User: The target is a GrpB family protein from Intestinimonas timonensis.

Target sequence: MSLGMRRTDVRLSEYDSEWEQIFQAERARLAVVLGERAAAIEHIGSTSVPGLKAKPILDIAVGLWTMEDAASLVRPLEELGYVYRPKSGTPERLFFAKGPEECRTHYLHCEVYGSASWRGQILFRDRLIQNPQLRQAYQALKEQLAAQYPDDRQRYTQGKESFVQQVLSAP

Starting minibinder: RRRTLVVDLPRPFSPEDRAIAANLRNPELARRYLRYLERRARERGAELVLGRELAEQLRRADRSFARYRVAD

Co-folded model of the target and the binder:
């Protein structure tokens, strides 16, 4: 199975070209369910960067016109197997998870299209796609963090924050 | 008895509010947003009416958006 990881594990897989196809199929399902509420649906995170090792869980960003609709997303997304996780999000970005705890396959991030959060996720992805040296530096960092924190998802995530900010602030 | 859904621009107090306003300068995004608003109004059995600031912003983006009813 090309996607799936226990919720609490930190394990990196080689890039799998099937990830883009799986994203496109999921995007089509999301587009039907969300309809005109979604201004955009994007593949983000490390699984969206060819050649980059990643946790085998797709990250998907949904760009909304307004957060006023946020509550109305819960039931439609449940039809696709997404469970709302309020503690994993922020007031400006809702978080949903798909798959049981032993096999998470998709994370969904719902936020205002064109917001700072949205733009940061897209820019980070695009810079890693365009710059092999940045991609390799990020992979080395992630491998080091996964070795240091194989069961500590929080410290793994925290360890990446400075690199992400450096990439986003570069000219 | 008529029902209306009145929609205006949020005041630009936050980065999110600025993102909404910036999206509407693009005529294609504005067109998709208006279709979304029309759908919302139909679901509520209401007529869509644009607030003054939203209507002005949209008309600057594309003249064809003047066809929508405007509040006030």
């Amino acid at each position: 199975m090309s996607l799936g990881m226990r919720r609490t594990d930190v394990r990196l897989s080689e890039y799998d070209s099937e990830w883009e196809q799986i994203f496109q199929a999921e995007r089509a399902r999301l587009a039907v369910v969300l309809g005109e509420r979604a201004a955009a649906i994007e593949h983000i995170g490390s699984t969206s960067v060819p050649g980059l090792k990643a946790k085998p869980i797709l990250d998907i960003a949904v760009g909304l016109w307004t957060m006023e609709d946020a509550a109305s997303l819960v039931r439609p997304l449940e039809e696709l197997g997404y469970v709302y996780r309020p503690k994993s999000g922020t007031p400006e970005r809702l978080f949903f998870a798909k798959g049981p705890e032993e096999c998470r396959t998709h994370y969904l991030h719902c936020e205002v299209y064109g917001s700072a959060s949205w733009r940061g996720q897209i820019l980070f992805r695009d810079r890693l796609i365009q710059n092999p040296q940045l991609r390799q530096a990020y992979q080395a960092l992630k491998e080091q963090l996964a070795a240091q924190y194989p069961d500590d998802r929080q410290r793994y995530t925290q360890g990446k924050e400075s690199f992400v900010q450096q990439v986003l602030s570069a000219p | 008895r008529r029902r209306t859904l009145v929609v205006d621009l949020p005041r630009p107090f936050s980065p999110e509010d600025r993102a909404i306003a910036a999206n509407l300068r693009n005529p294609e995004l504005a067109r998709r947003y208006l279709r979304y608003l029309e759908r919302r109004a139909r679901e509520r059995g209401a007529e869509l009416v644009l607030g003054r600031e939203l209507a002005e912003q949209l008309r600057r983006a594309d003249r064809s958006f003047a066809r929508y009813r405007v509040a006030d």

Advisor: Every structure and change in binding described here is a prediction, not a measurement.

User: What does A19I do to the binder?

Advisor: A19I is predicted to bind better and becomes the template for further substitutions. Ala19, in the binder's first helix, rests against target Gly114 and Ser115. Isoleucine keeps both contacts and also reaches target Val112. That added hydrophobic packing probably explains the gain, although binder Leu29 loses contact with target Trp65.

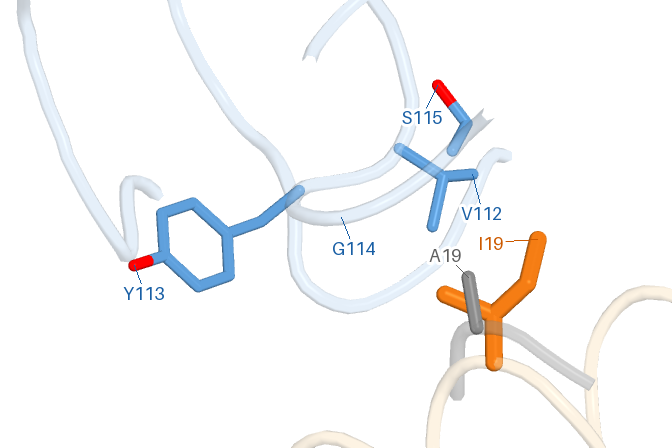
A19I is shown with the old side chain gray, the new one orange, and target Val112, Tyr113, Gly114 and Ser115 blue. Each close-up shows one of several predicted models, with close polar atoms joined by dashes; the description keeps to bonds found in a majority of the models.

User: What about I19S/L29W?

Advisor: I19S/L29W is a much poorer predicted binder, with no reliable placement on the target. Serine probably gives up Ile19's hydrophobic packing, while tryptophan may crowd the spot where Leu29, in the second helix, meets target Tyr113. Either could be responsible.

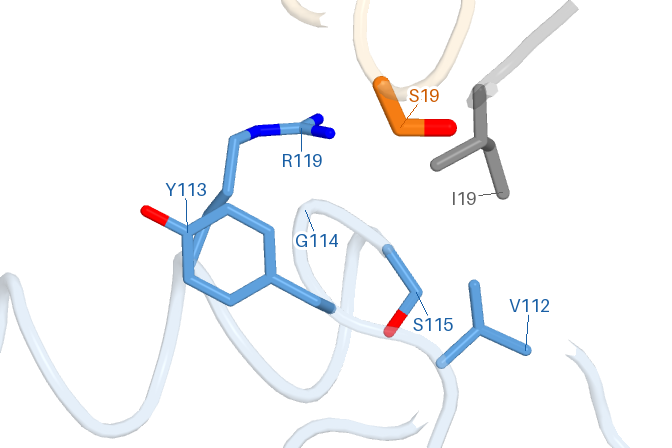
I19S is overlaid on the template's pose near target Val112, Gly114 and Ser115.

User: And E16L/R40Y?

Advisor: E16L/R40Y is predicted to bind worse. In the template, first-helix Glu16 hydrogen-bonds to target Thr66 and touches Val112, while second-helix Arg40 forms a salt bridge with target Glu68. Leucine cannot make that hydrogen bond, nor tyrosine that salt bridge, which may explain the loss, though the variant's pose is uncertain.

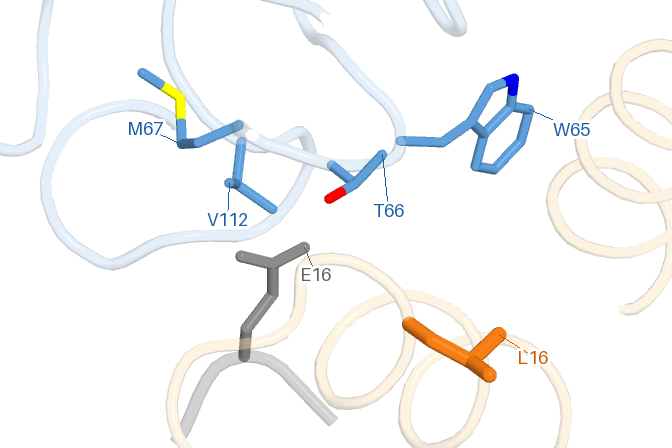
E16L is overlaid on the template's pose beside target Thr66, Met67 and Val112.

User: How does L29A/Y36H fare?

Advisor: L29A/Y36H is predicted to bind far worse, and no dependable pose emerges. Tyr36, in the binder's second helix, lies against target Glu36, Arg37, Trp65 and Asp69, hydrogen-bonding to the last. Histidine may be too short to do the same, and alanine removes most of Leu29's packing surface.

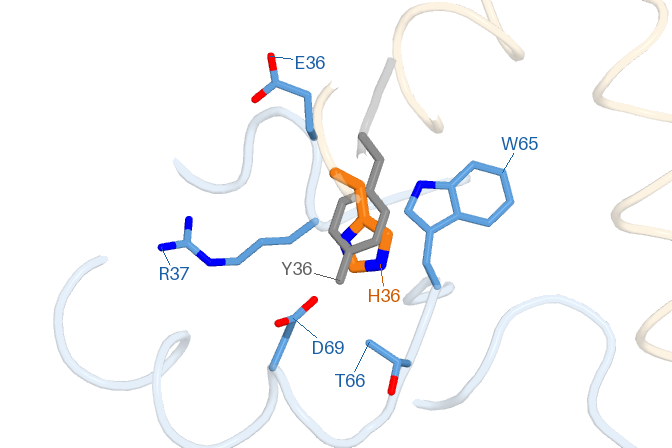
Y36H is shown with target Glu36, Arg37, Trp65 and Asp69.

User: What does L29N do alone?

Advisor: L29N makes a much poorer predicted binder. The pose is uncertain, but asparagine is close to leucine in size, so the likely problem is a polar amide where hydrocarbon meets target Tyr113 in the template.

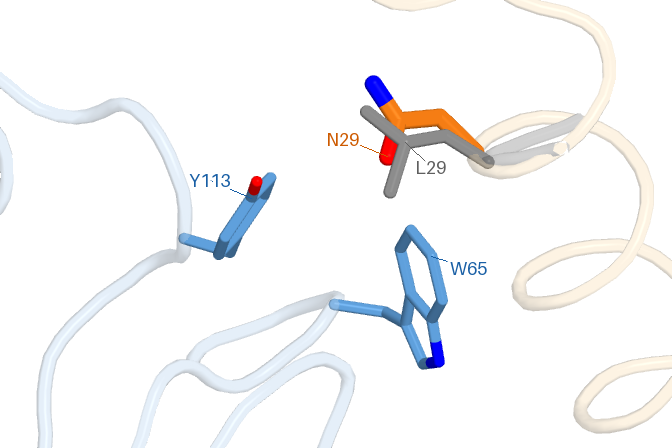
L29N is overlaid on the template's pose beside target Trp65 and Tyr113.

User: What about R32K/R35M?

Advisor: R32K/R35M is predicted to bind worse. In the second helix, Lys32 keeps arginine's hydrogen bond to the backbone of target Ala39 and its contact with Trp65, but no longer packs against that alanine. Binder Met35 touches target Glu36, where Arg35 forms a salt bridge. Losing that charge pair is a plausible cost, though this variant does not isolate it.

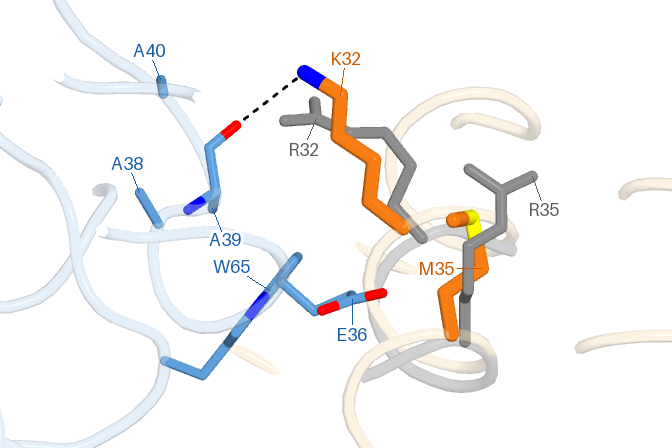
R32K/R35M is shown with target Glu36, Ala39 and Trp65.

User: And R39A/Q57V?

Advisor: R39A/Q57V is a far better predicted binder and becomes the template, retaining A19I. Binder position 39, in the second helix, only grazes target Glu36 before and after, and position 57, in the third, makes no lasting target contact. Binder Leu29 regains target Trp65, but the contacts at the substituted positions do not explain so large a gain.

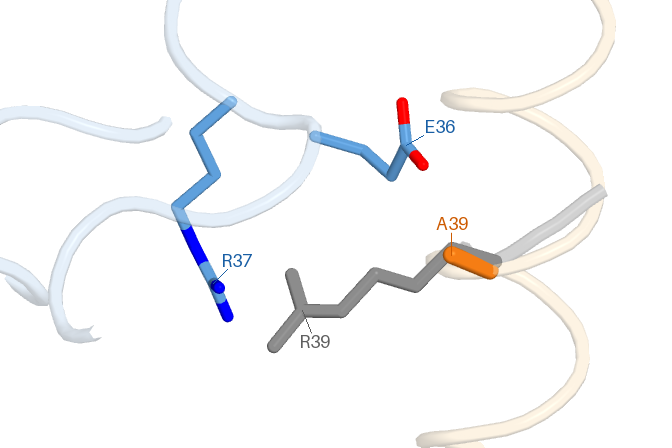
R39A is shown with target Glu36 and Arg37.

User: What happens with L29N/R32K?

Advisor: L29N/R32K is predicted to bind much worse, and the binder shifts. Asn29 still touches target Trp65 but trades Tyr113 for a hydrogen bond to Glu36. Lys32 leaves target Ala39 and Trp65 for Thr66 and a salt bridge with Asp69. The new polar contacts apparently cannot replace the original arrangement.

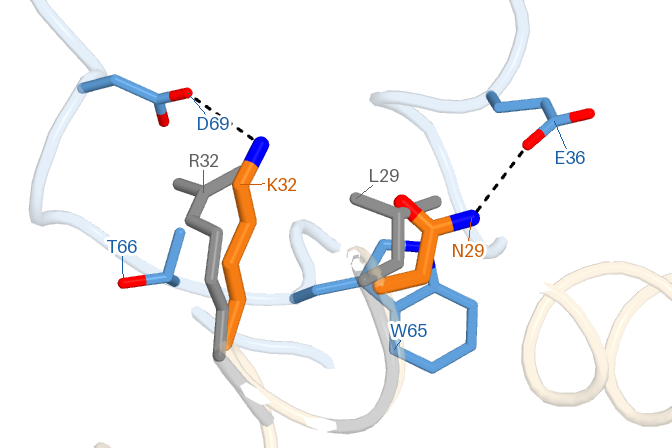
L29N/R32K is shown near target Glu36, Trp65, Thr66 and Asp69, with the template overlaid on the new pose.

User: How about E16H/L29F?

Advisor: E16H/L29F is a far poorer predicted binder. His16 touches target Val112 and Ser115 but lacks glutamate's hydrogen bonds to Thr66 and the Met67 backbone. Phe29 keeps leucine's partners, yet binder Ile19 loses target Val112, and binder Asn23 loses its packing and backbone hydrogen bond with target Tyr113. The first helix seems to sit less snugly.

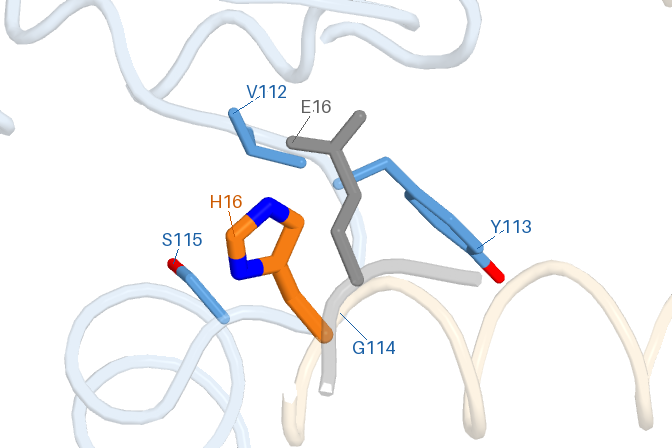
E16H is shown near target Val112 and Ser115, with the template overlaid on the new pose.

User: And I19A/L29E?

Advisor: With I19A/L29E, the design is predicted to bind far worse. Ala19 only brushes the target stretch from Val112 to Ser115. Glu29 hydrogen-bonds to target Tyr113 but loses Trp65, and binder Arg32 stops packing against target Ala39. Reduced hydrophobic contact and a charge beside aromatic rings could both contribute.

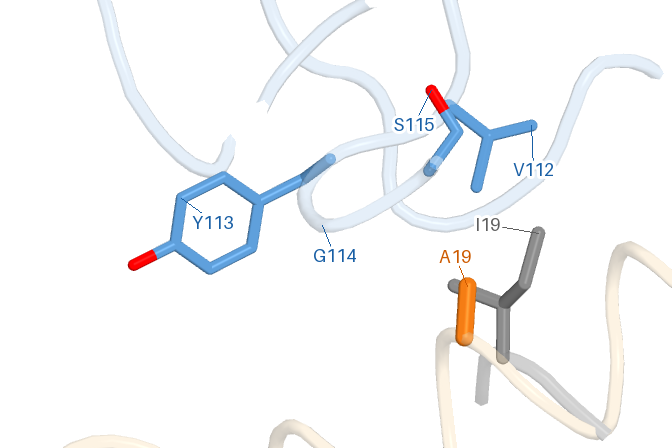
I19A is shown with target Val112, Tyr113, Gly114 and Ser115.

User: What does I19T/R32V do?

Advisor: I19T/R32V is a much poorer predicted binder and adopts a different pose. Thr19 has no stable contact, while Val32 lies against target Ala70, Ala71, Tyr84 and Leu94. Valine's side chain cannot hydrogen-bond to the backbone of target Ala39, and threonine is less hydrophobic than isoleucine, so both anchors may be weakened.

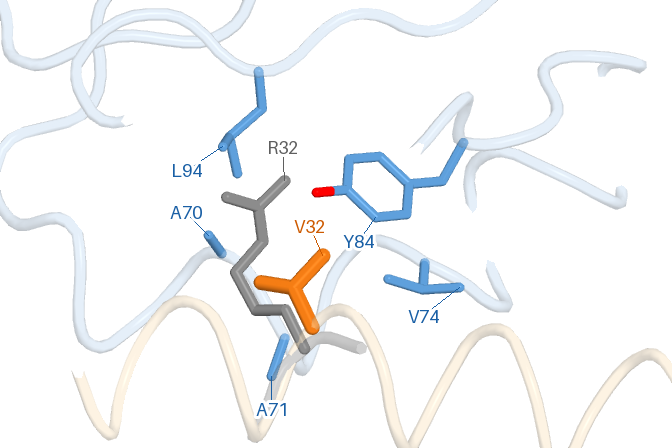
R32V is shown near target Ala70, Ala71, Tyr84 and Leu94, with the template overlaid on the new pose.

User: What about E16R/L29N?

Advisor: E16R/L29N is predicted to bind far worse. Arg16 loses glutamate's hold on target Thr66, Met67 and Val112, Asn29 keeps only target Trp65, and binder Ile19 slips off Val112. Binder Arg32 gains a hydrogen bond to the backbone of target Ala38, and Arg35 a salt bridge with target Glu36, apparently without compensating.

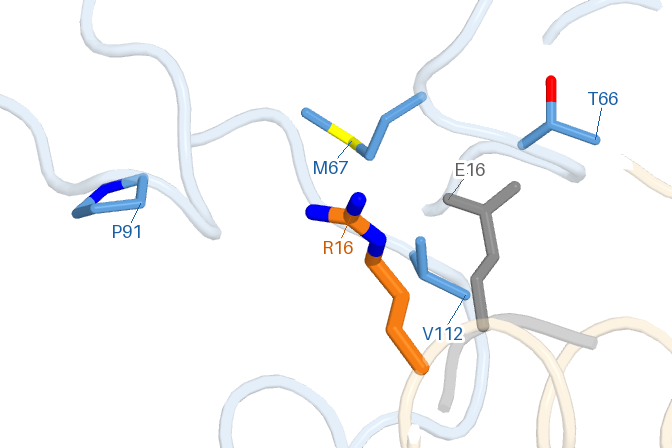
E16R is shown with target Thr66, Met67 and Val112.

User: How does I20L/R32K fare?

Advisor: I20L/R32K is a better predicted binder and becomes the template. First-helix Ile20 hardly reaches target Trp65, whereas leucine, branched farther from the backbone, packs against it. Lys32 retains target Trp65 and the backbone hydrogen bond to Ala39, while losing packing against that alanine. The new leucine contact may drive the gain, but neither substitution is tested alone.

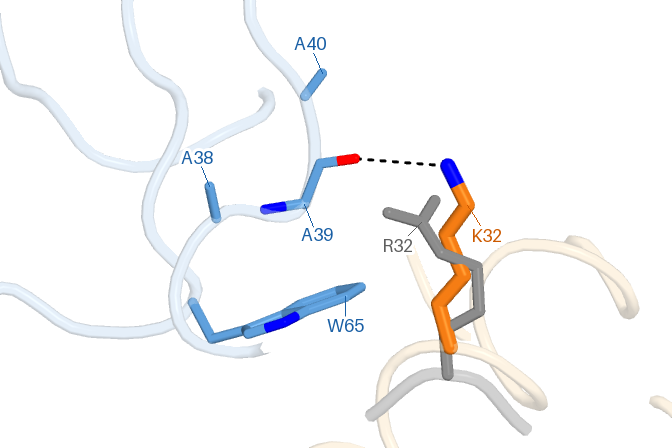
R32K is shown with target Ala39 and Trp65.

User: And Y36I?

Advisor: Y36I is predicted to bind much worse, leaving no trustworthy pose. Isoleucine has neither a hydroxyl to bond with target Asp69 nor a broad ring to lie against Glu36, Arg37 and Trp65, which probably accounts for the loss.

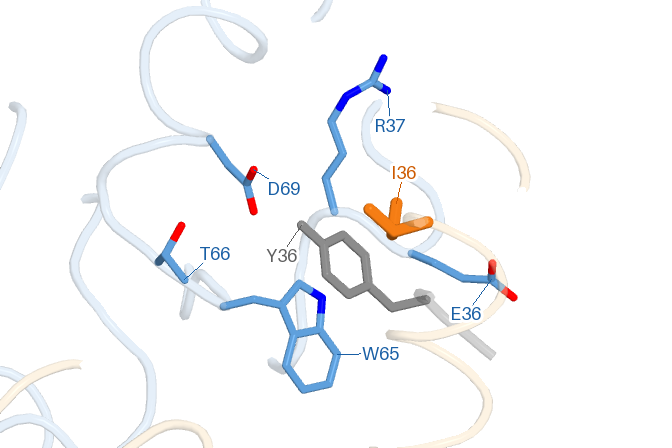
Y36I is shown with target Glu36, Arg37, Trp65 and Asp69.

User: What happens with E16I/L29V?

Advisor: E16I/L29V gives a far poorer predicted binder. Val29 still touches target Trp65 and Tyr113, but Ile16 loses glutamate's contacts with target Thr66 and Val112. Binder Ile19 and Leu20 also lose target Val112 and Trp65, respectively, suggesting that the first helix loosens.

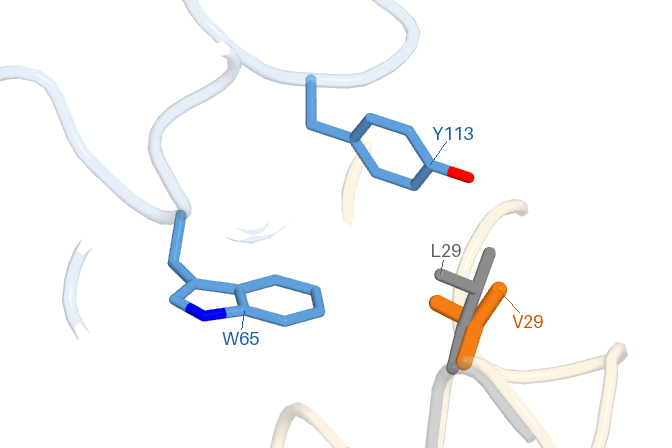
L29V is shown with target Trp65 and Tyr113.

User: What about L29Y?

Advisor: L29Y is predicted to bind far worse. Tyrosine keeps target Trp65 and Tyr113, but binder Glu16 and Asn23 lose their hydrogen bonds to the target, and Ile19 loses target Val112. The larger ring may prop the first helix away.

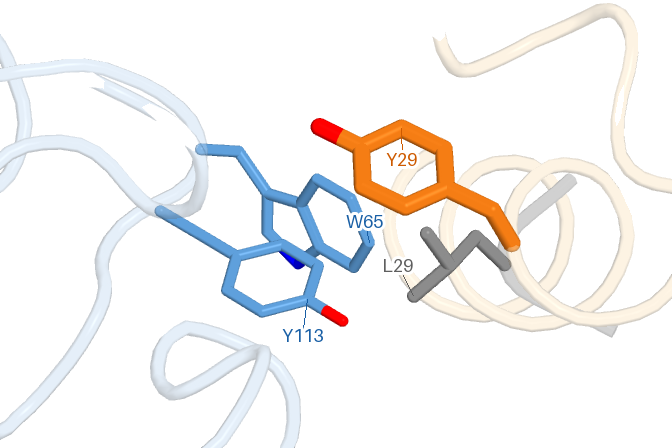
L29Y is shown with target Trp65 and Tyr113.

User: And L29W?

Advisor: L29W is a much poorer predicted binder. Tryptophan adds target Ala39 to leucine's partners, but binder Glu16 loses target Thr66 and binder Ile19 loses target Val112. Extra bulk here again seems to cost contacts elsewhere.

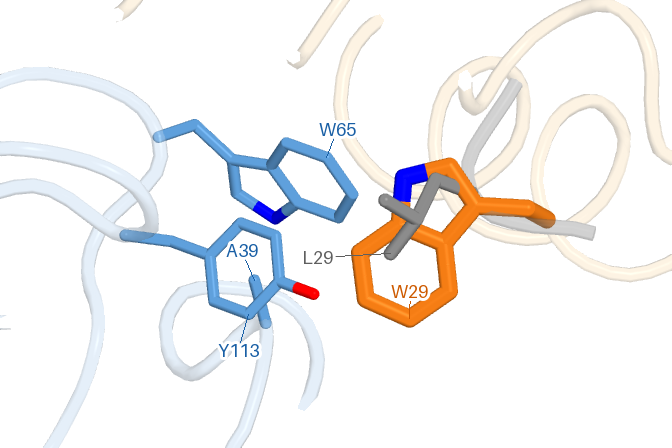
L29W is shown with target Ala39, Trp65 and Tyr113.

User: Which design is best overall, and what does this target want?

Advisor: The best carries A19I/I20L/R32K/R39A/Q57V and is predicted to bind far better than the starting design.

Its sequence: RRRTLVVDLPRPFSPEDRILAANLRNPELARKYLRYLEARARERGAELVLGRELAEVLRRADRSFARYRVAD

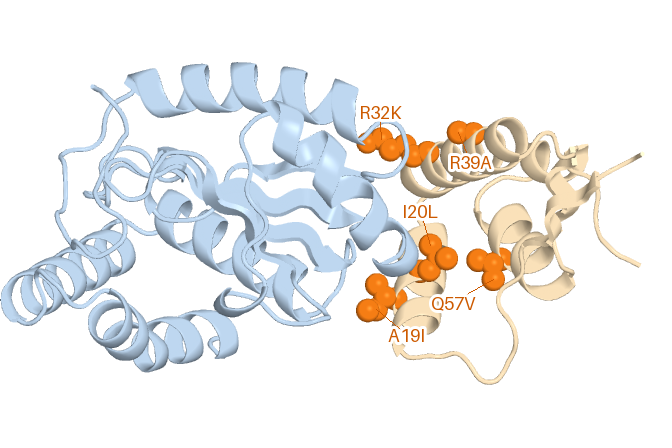
The final complex shows the target in pale blue and the binder in pale orange, with substituted side chains as orange spheres.

The predictions favor two helices fitted closely around target Trp65 and the stretch from Val112 to Ser115. On the binder's first helix, they favor hydrophobic Ile19 reaching target Val112 and Leu20 against target Trp65. These are flanked by Glu16 and Asn23, which hydrogen-bond to target Thr66 and the Tyr113 backbone, respectively.

On the second helix, they favor leucine at 29 against target Trp65 and Tyr113, a long donor such as lysine or arginine at 32 for the target's Ala39 backbone, and tyrosine at 36 for broad packing and a bond to target Asp69. Binder Tyr33 also meets Trp65, and binder Glu43 pairs with target Arg37, though neither is varied. Binder Ala39, which touches target Glu36 in the final complex, and Val57 are favored as a pair, for unclear reasons.

The predictions argue against polar or bulky aromatic residues at binder position 29 and against replacing Tyr36. Shrinking Ile19 or replacing Glu16 also looks unfavorable, though that evidence comes from paired substitutions.